# Substitutions in a nanobody against a bacterial hemerythrin

The surface covered by this nanobody was a largely helical face of a hemerythrin from Comamonadaceae, where leucines and prolines lay among charged and polar side chains. All structures and binding outcomes described here came from computation, and none from measurement.

Target sequence: MAHQSLQIIRDEHKTLAAMLRALGRMIDRGPGDEPERYFDVMRATLFYIDEFPERQHHPKESLLLFPQLLRVAPQCQEVLQRLEKDHAGSERAVRELQHLLLGWELVGDSRRQTFEDAARHYLDLYLRHMQLEDAEVLPLAEQVLSDADWRALDAAFATNCDPLSGKYPRDPVYDRLFTRIARDAASH

Starting nanobody: QVQLVEYGGGSVQAGGYLRLSCVASGSTVSNLFMGWYRQAPGKERELVASILLDGTTFYADSVKGRFTISRDNAKNTVYLQMNSLKPEDTAVYYCAALSGDPSVRFYWGQGTQVTVSS

Computed backbone of the complex, before any changes:
């Protein structure tokens, strides 16, 4: 049985994973001979992550998906608690990355390694976080949630969708910015 | 549109208690999925508790056993009973709501300060 919210969650995970991997490749290559463009794309990427996954995607899980699952599958309590800790930690981590990037840009290359180390750590943790959700949480939800649960999830995840996933209503405020991020990440 | 207003914040000694309430109002308040977040200075905003319409709850580990979330659906109000308060519970507490209506967004209250003195 196909559920709209399940597909949206999987699409948003795929989009964020592709973005994080592209960010990793940019870090590996460095700014090259276009440092202003490099910093612009990095700032835009961190802004996107803070604006959408952190502010929109995670609360839908915390306020709706996780309590729904705990109601009917209480054995998942520990994995849900771990995922919720990851959500709190990832919000702080992306804000820290924004500060570290500004430090590298304004103070100079003495700050570069600190930013790159923190960014690589964040990428690894967030990719593993999404893998855990995809492997353990979403299949269980598909198996155990009721039709009423799915109607509530479908309604919630259809709102404020990730503009980069492209499948659901877009927020035109961010279209130009995210198009540039996707194009630059793909070319590098 | 949904508006959320928090009440009940204040200062209390460690070991004390407070009860927060969050009143939801607006044109579309049925089927709200509600919860409480908190943010201490210099820290990330974290989920404290959430509650479904049928009363099913989810708690952060840091508050489990000490805090109780409840709701009065007739009043569109969610409560957070905070017992055995610790200085590390000092934060701004925010009510949050998620509507099942596709035309509405995730909503935050303005927050209420809770200060726990040692």
């Amino acid at each position: 049985m196909a559920h709209q919210s399940l597909q949206i969650i999987r699409d948003e995970h795929k989009t964020l994973a592709a973005m994080l991997r592209a960010l990793g490749r940019m870090i590996d290559r460095g700014p090259g001979d276009e440092p202003e463009r490099y910093f612009d794309v990095m700032r835009a990427t961190l802004f996107y992550i803070d604006e959408f996954p952190e502010r929109q995607h995670h609360p839908k899980e915390s306020l709706l998906l996780f309590p729904q699952l705990l109601r009917v599958a209480p054995q998942c309590q520990e994995v849900l608690q771990r995922l919720e800790k990851d959500h709190a930690g990832s919000e702080r981590a992306v804000r820290e990355l924004q500060h570290l990037l500004l430090g590298w840009e304004l103070v100079g290359d003495s700050r570069r390694q600190t930013f790159e180390d923190a960014a690589r750590h964040y990428l690894d943790l967030y990719l593993r976080h999404m893998q855990l959700e995809d492997a353990e949480v979403l299949p269980l939800a598909e198996q155990v949630l009721s039709d009423a649960d799915w109607r509530a999830l479908d309604a919630a995840f259809a709102t404020n969708c990730d503009p980069l996933s492209g499948k659901y209503p877009r927020d035109p405020v961010y279209d130009r910015l995210f198009t540039r991020i996707a194009r630059d990440a793909a070319s590098h | 549109q949904v508006q959320l207003v928090e009440y009940g914040g204040g200062s209390v000694q460690a070991g004390g208690y407070l009860r927060l309430s969050c009143v939801a109002s607006g044109s579309t308040v049925s089927n709200l999925f509600m919860g409480w977040y908190r943010q201490a200075p210099g820290k990330e905003r974290e989920l404290v508790a959430s509650i479904l319409l049928d009363g099913t709850t989810f708690y952060a580990d840091s508050v489990k056993g000490r805090f109780t979330i409840s709701r009065d659906n007739a009043k569109n109000t969610v409560y957070l009973q905070m017992n055995s308060l610790k200085p590390e519970d000092t934060a701004v507490y925010y009510c949050a709501a998620l509507s099942g209506d596709p035309s509405v967004r995730f909503y935050w209250g303005q927050g209420t300060q809770v200060t726990v003195s040692s």

Residues are numbered sequentially along each chain, with no antibody numbering scheme. At the start, the binder's CDR2 lay across the target from S62 to E84, CDR3 reached P59, K60 and L63, and framework E44 formed a salt bridge with target R92. Each design was made from, and compared with, the incumbent: the best design up to that point.

## F106N

Binder F106, in CDR3, rested against target P59 and L63. F106N was likely a gain in affinity, and this design became the incumbent.

The asparagine only grazed target R55 and P59. Elsewhere, binder L98 gained contact with target L63, while binder F58 lost contact with target Q81. Removing the ring may have let the neighbouring leucine settle in, and a small polar group plausibly suited the edge near R55.

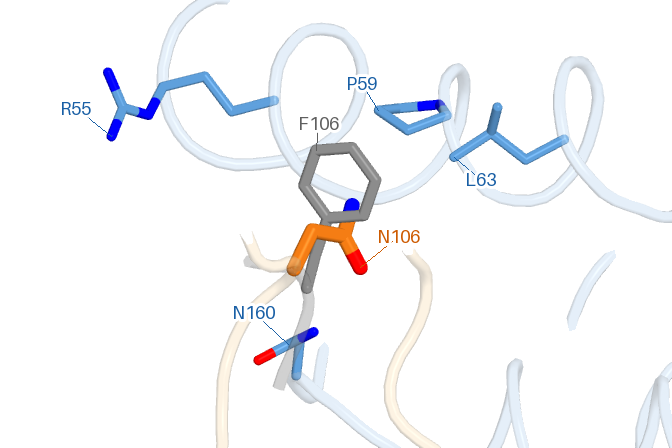
F106N near target R55, P59 and L63, with the old side chain gray, the new one orange and target residues blue. The close-ups each come from a single predicted structure, whose polar contacts are dashed; only those that persist from model to model count as bonds in the text.

## R105Y

Next door in CDR3, binder R105 brushed target Q56 and N160. Compared with the incumbent, R105Y produced looser predicted binding and was dropped.

The tyrosine lay against target T159, so an added contact did not guarantee a gain. A large, rigid ring may have fitted this polar rim poorly.

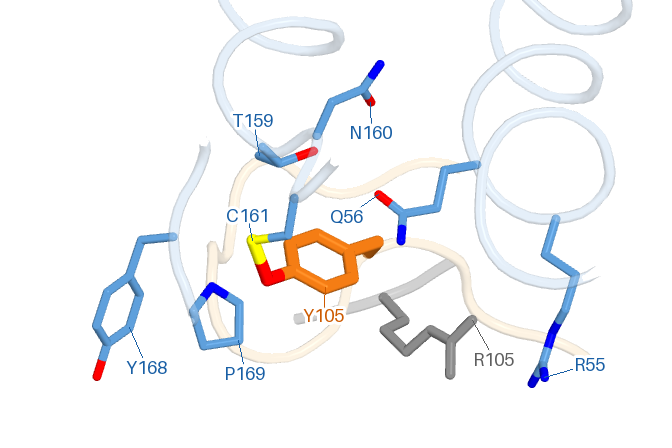
R105Y with target R55, Q56, T159 and N160.

## F33Y

Binder F33, in CDR1, touched target L64 and A152. The computed effect of F33Y on affinity was beneficial, and the incumbent now carried F106N+F33Y.

The tyrosine kept L64 but no longer contacted A152. Its hydroxyl may have suited a partly exposed position, although no new hydrogen bond to the target appeared to explain the gain.

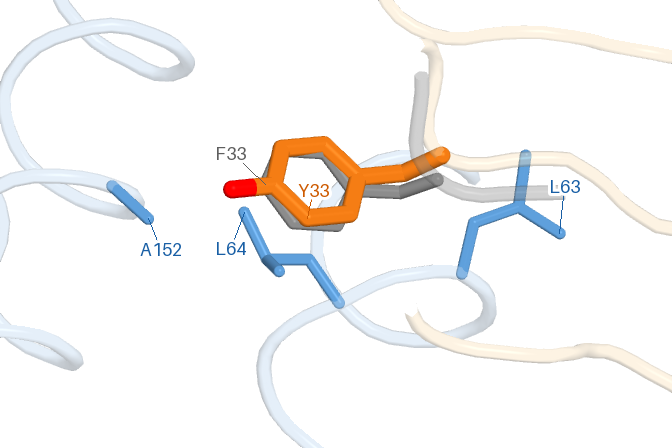
F33Y with target L63, L64 and A152.

## S99D

Binder S99, in CDR3, made glancing contact with target A156 and T159. With S99D included, the binder was expected to underperform the incumbent, so serine stayed.

The aspartate found no stable partner. Binder L47 also lost contact with target S62, and binder S50 lost its hydrogen bond to that residue's backbone. An unpaired charge may have shifted the loop and disturbed the wider fit.

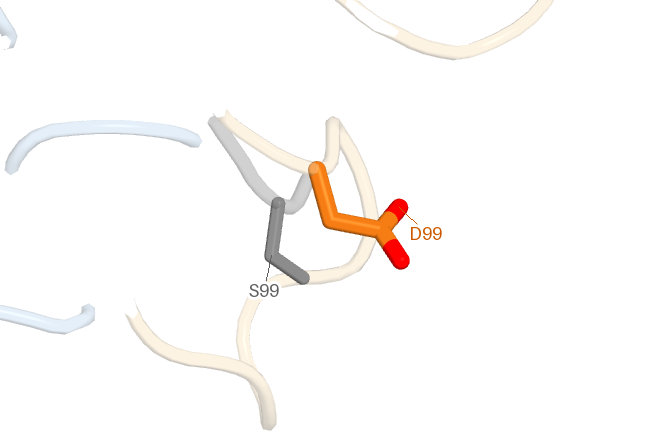
S99D, with no target residue close enough to be drawn.

## L98F

Binder L98, in CDR3, nestled among target P59, K60, L63 and L64. L98F was likely a setback for binding and was not kept.

The phenylalanine retained K60, L63 and L64 and reached A156, but gave up P59. Both side chains are hydrophobic, so shape probably decided the matter, with branched leucine fitting better than a flat ring.

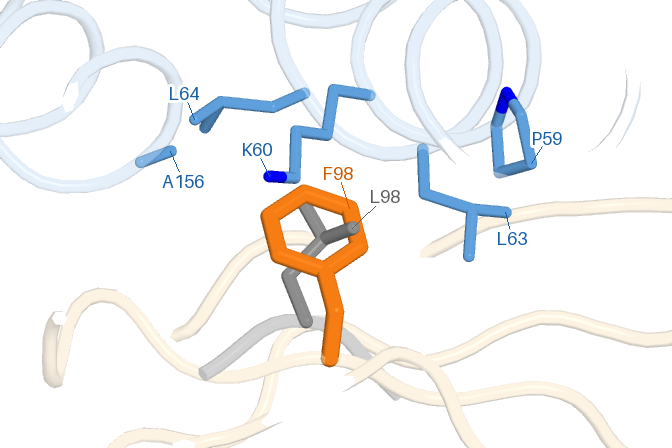
L98F with target P59, K60, L63, L64 and A156.

## L52P

Binder L52, in CDR2, covered target L64, P67 and Q68. L52P produced far looser predicted binding than the incumbent and was discarded.

No reliable binding arrangement emerged, leaving no new contacts to inspect. Proline probably lacked the reach to cover this mostly nonpolar patch, and it may also have strained the CDR2 backbone.

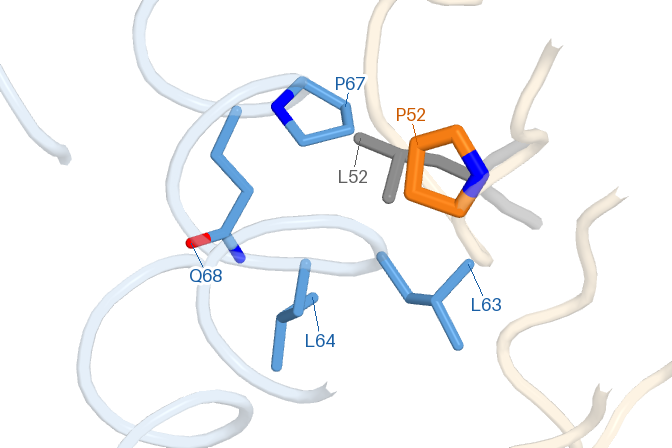
L52P with target L63, L64, P67 and Q68.

## F58G

Binder F58, also in CDR2, sat against target F66, P67, L70 and L80. The modelled effect of F58G on affinity was severely detrimental, and the incumbent stood.

The variant could not be placed on the target with confidence. Glycine has no side chain, so it presumably left empty the hydrophobic hollow that the ring had filled.

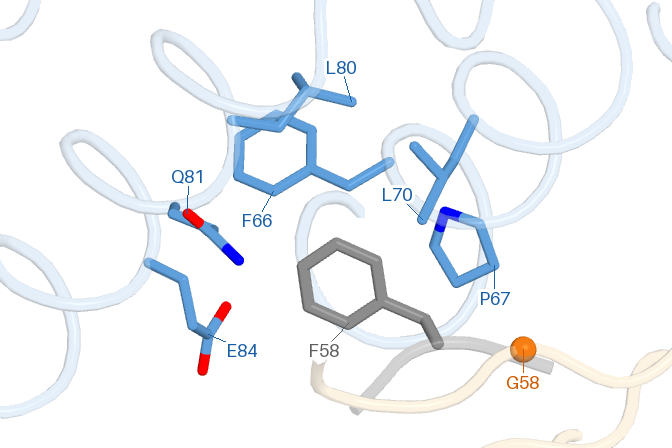
F58G with target F66, P67, L70 and L80.

## L52K

This design put lysine in place of the binder leucine covering target L64, P67 and Q68. With L52K present, the binder was predicted to fall far short of the incumbent, and leucine was retained.

Its position on the target was uncertain. Lysine has the length that proline lacks, but brings a charge that is costly to bury. Together, the two variants suggested a need for nonpolar bulk here.

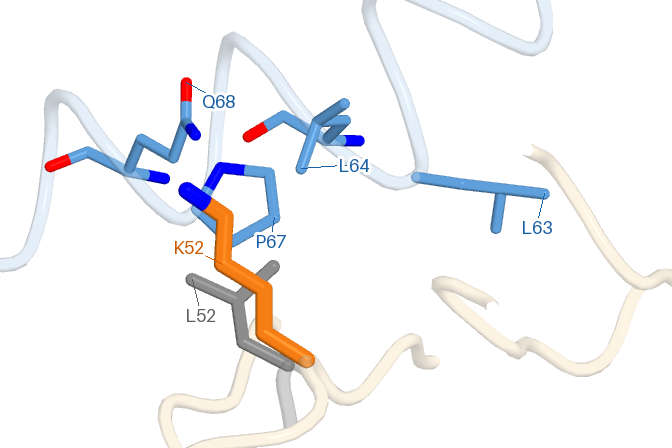
L52K, laid onto the earlier design's pose, with target L63, L64, P67 and Q68.

## A96W

Binder A96, at the base of CDR3, only just reached target L63. A96W was likely a major setback for binding and was set aside.

No trustworthy complex was obtained. The slight contact made by alanine need not have meant spare room: tryptophan probably crowded either the target or the binder's own loop.

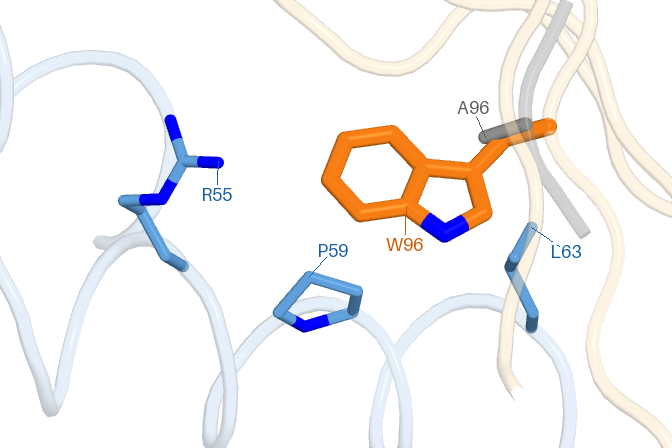
A96W with target R55, P59 and L63.

## F58Y

Here a hydroxyl was added to the binder ring lodged among target F66, P67, L70 and L80. Against the incumbent, F58Y produced much looser computed binding, so phenylalanine stayed.

The tyrosine held P67 and L70 but lost F66 and L80. Binder S50 lost its contact with target L63 and its hydrogen bond to S62, and binder Y59 lost its backbone hydrogen bond to target Q81. The hollow apparently could not accommodate the hydroxyl, which displaced CDR2. The same chemical change that had helped at binder position 33 thus had the opposite predicted effect here.

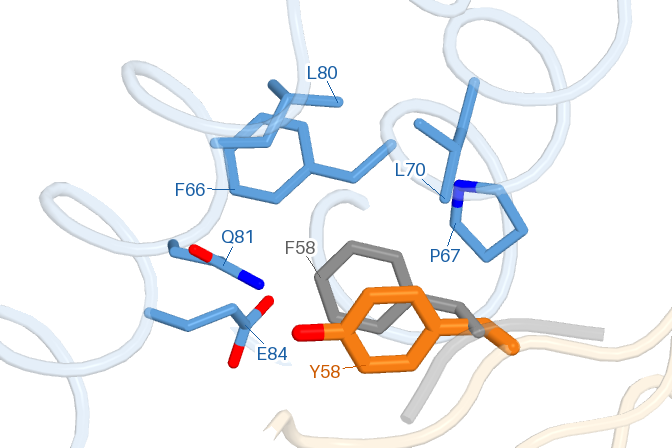
F58Y with target F66, P67, L70, L80 and Q81.

## R105H

In the incumbent, binder R105 skimmed target F52 and Q56. No appreciable effect on affinity was expected from R105H, and the incumbent was unchanged.

The histidine made no lasting target contact, and binder L98 lost touch with target P59. Since histidine is mostly neutral, arginine's charge seemed dispensable, and this smaller polar ring was tolerated where tyrosine had not been.

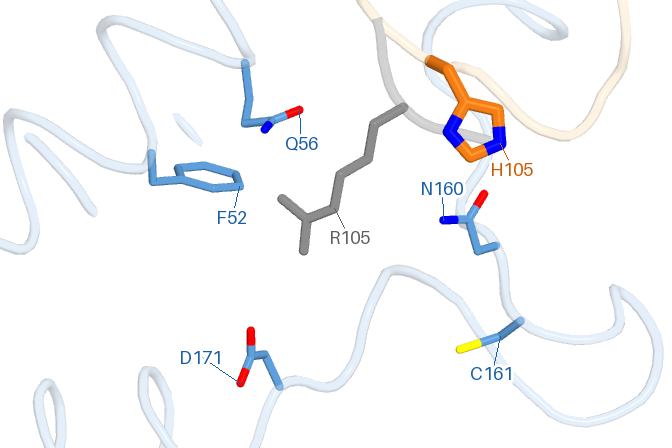
R105H with target F52, Q56 and N160.

## F58L

This substitution set leucine where the binder's phenylalanine met target F66, P67, L70 and L80. Carrying F58L, the binder was predicted to trail the incumbent badly, and the change was rejected.

No dependable binding mode was found. Considered alongside glycine and tyrosine, leucine suggested that hydrophobicity alone was insufficient: the hollow seemed to require the size and flat shape of an unmodified phenyl ring.

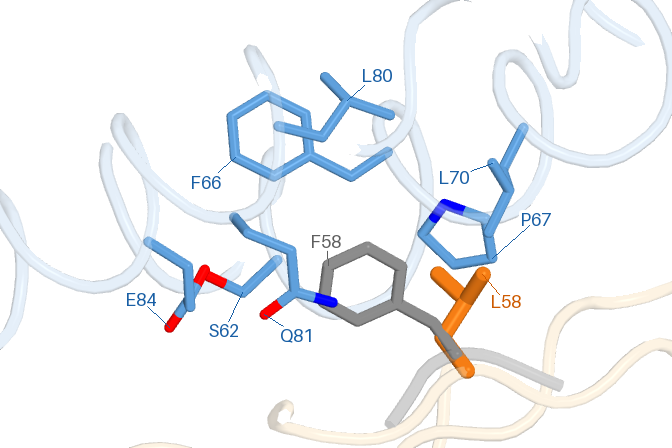
F58L, laid onto the earlier design's pose, with target F66, P67, L70 and L80.

## R105W

Tryptophan replaced the binder arginine that lightly touched target F52 and Q56. R105W was likely a step back in affinity, and arginine remained.

The new ring leaned on target Q56 and T159. However, binder L47 and S50 lost their interactions with target S62, and binder F58 lost target L80. As with tyrosine, a large aromatic gained contact at the rim without a predicted benefit, here perhaps by levering the binder away from its central contacts.

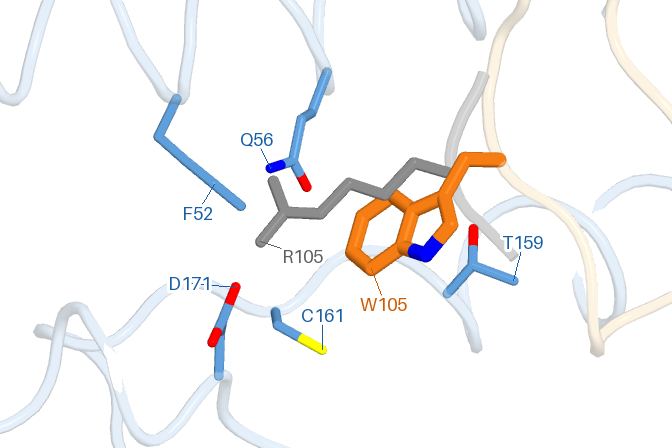
R105W with target F52, Q56 and T159.

## G35L

Binder G35, at the end of CDR1, lay just within reach of target L63. G35L produced looser modelled binding than the incumbent and was not carried forward.

The binder adopted a different pose, with the leucine against target L102 and L106, away from the original site. There had probably been no room for this side chain in the original arrangement.

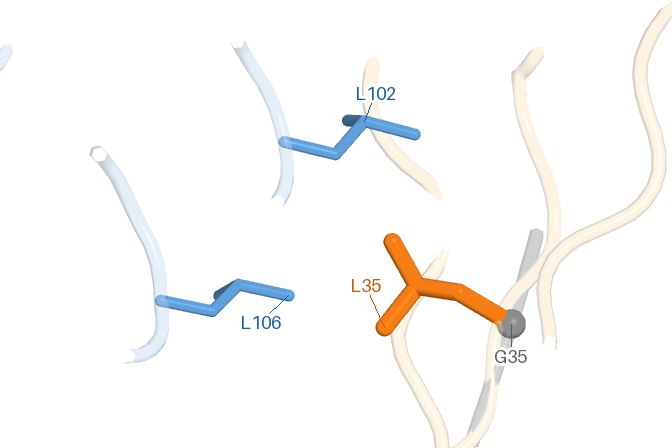
G35L, with the old binder laid onto the new pose, beside target L102 and L106.

## P102Y

Binder P102, in CDR3, brushed target A158 and T159. The predicted effect of P102Y on affinity was strongly detrimental, so proline was kept.

The tyrosine rested on T159, while contact with target P59 passed from binder L98 to binder N106. These small shifts did not account for so large a loss. Proline's rigidity may have been holding the loop in shape.

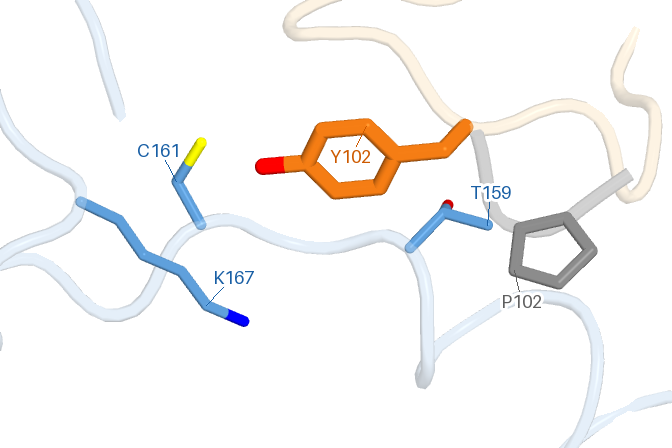
P102Y, with the old binder laid onto the new pose, beside target T159, C161 and K167.

## G100T

Binder G100, in CDR3, made marginal contact with target A155. With G100T included, the binder was expected to outbind the incumbent, and this design took its place.

The threonine only grazed target T159, too little to explain the gain. Replacing flexible glycine with a branched residue may have steadied the loop.

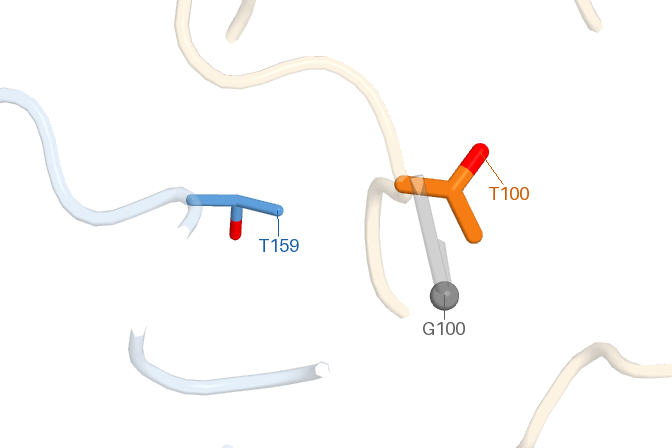
G100T with target T159.

## The resulting nanobody

The best design overall was F33Y+G100T+F106N. Its predicted binding was far better than that of the starting nanobody, and its interface was modelled with confidence.

Final sequence: QVQLVEYGGGSVQAGGYLRLSCVASGSTVSNLYMGWYRQAPGKERELVASILLDGTTFYADSVKGRFTISRDNAKNTVYLQMNSLKPEDTAVYYCAALSTDPSVRNYWGQGTQVTVSS

In this complex, binder N106 formed a hydrogen bond to the backbone of target R55. Binder R45 and R105 made salt bridges with target E91 and E51, respectively, although each also lay near a like charge, target R95 and R55.

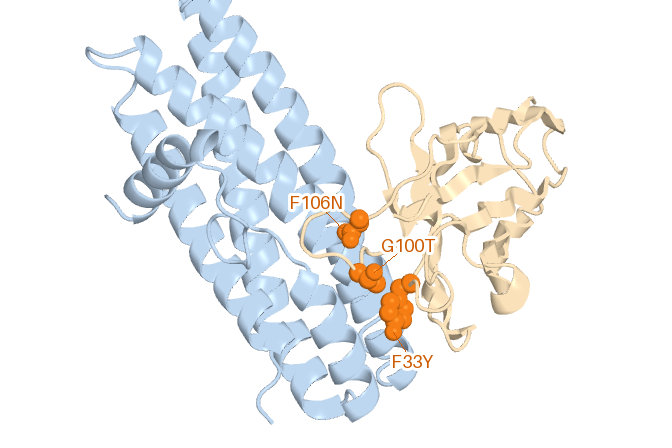
The whole final complex, with the target pale blue, the binder pale orange and the side chains that differ from the start as orange spheres.

## What this target wants from a binder

The predictions favored a closely fitted hydrophobic centre: binder F58 against target F66, P67, L70 and L80, binder L52 over target L64 and P67, and binder L98 beside target P59, L63 and L64. Every replacement tried at these positions lowered predicted binding. Around them, the modelled interface retained salt bridges from binder E44 and D54 to target R92 and R71, and hydrogen bonds from binder S50 and Y59 to target S62 and Q81, though none of these binder residues was varied.

At the edges, the predictions favored modest polar changes in the binder: tyrosine at 33, threonine at 100 and asparagine at 106, with arginine or histidine at 105 and proline kept at 102. They disfavored bulk at binder positions 35 and 96, aspartate at 99, and large aromatic rings at 102 and 105, even where those rings added contact with the target.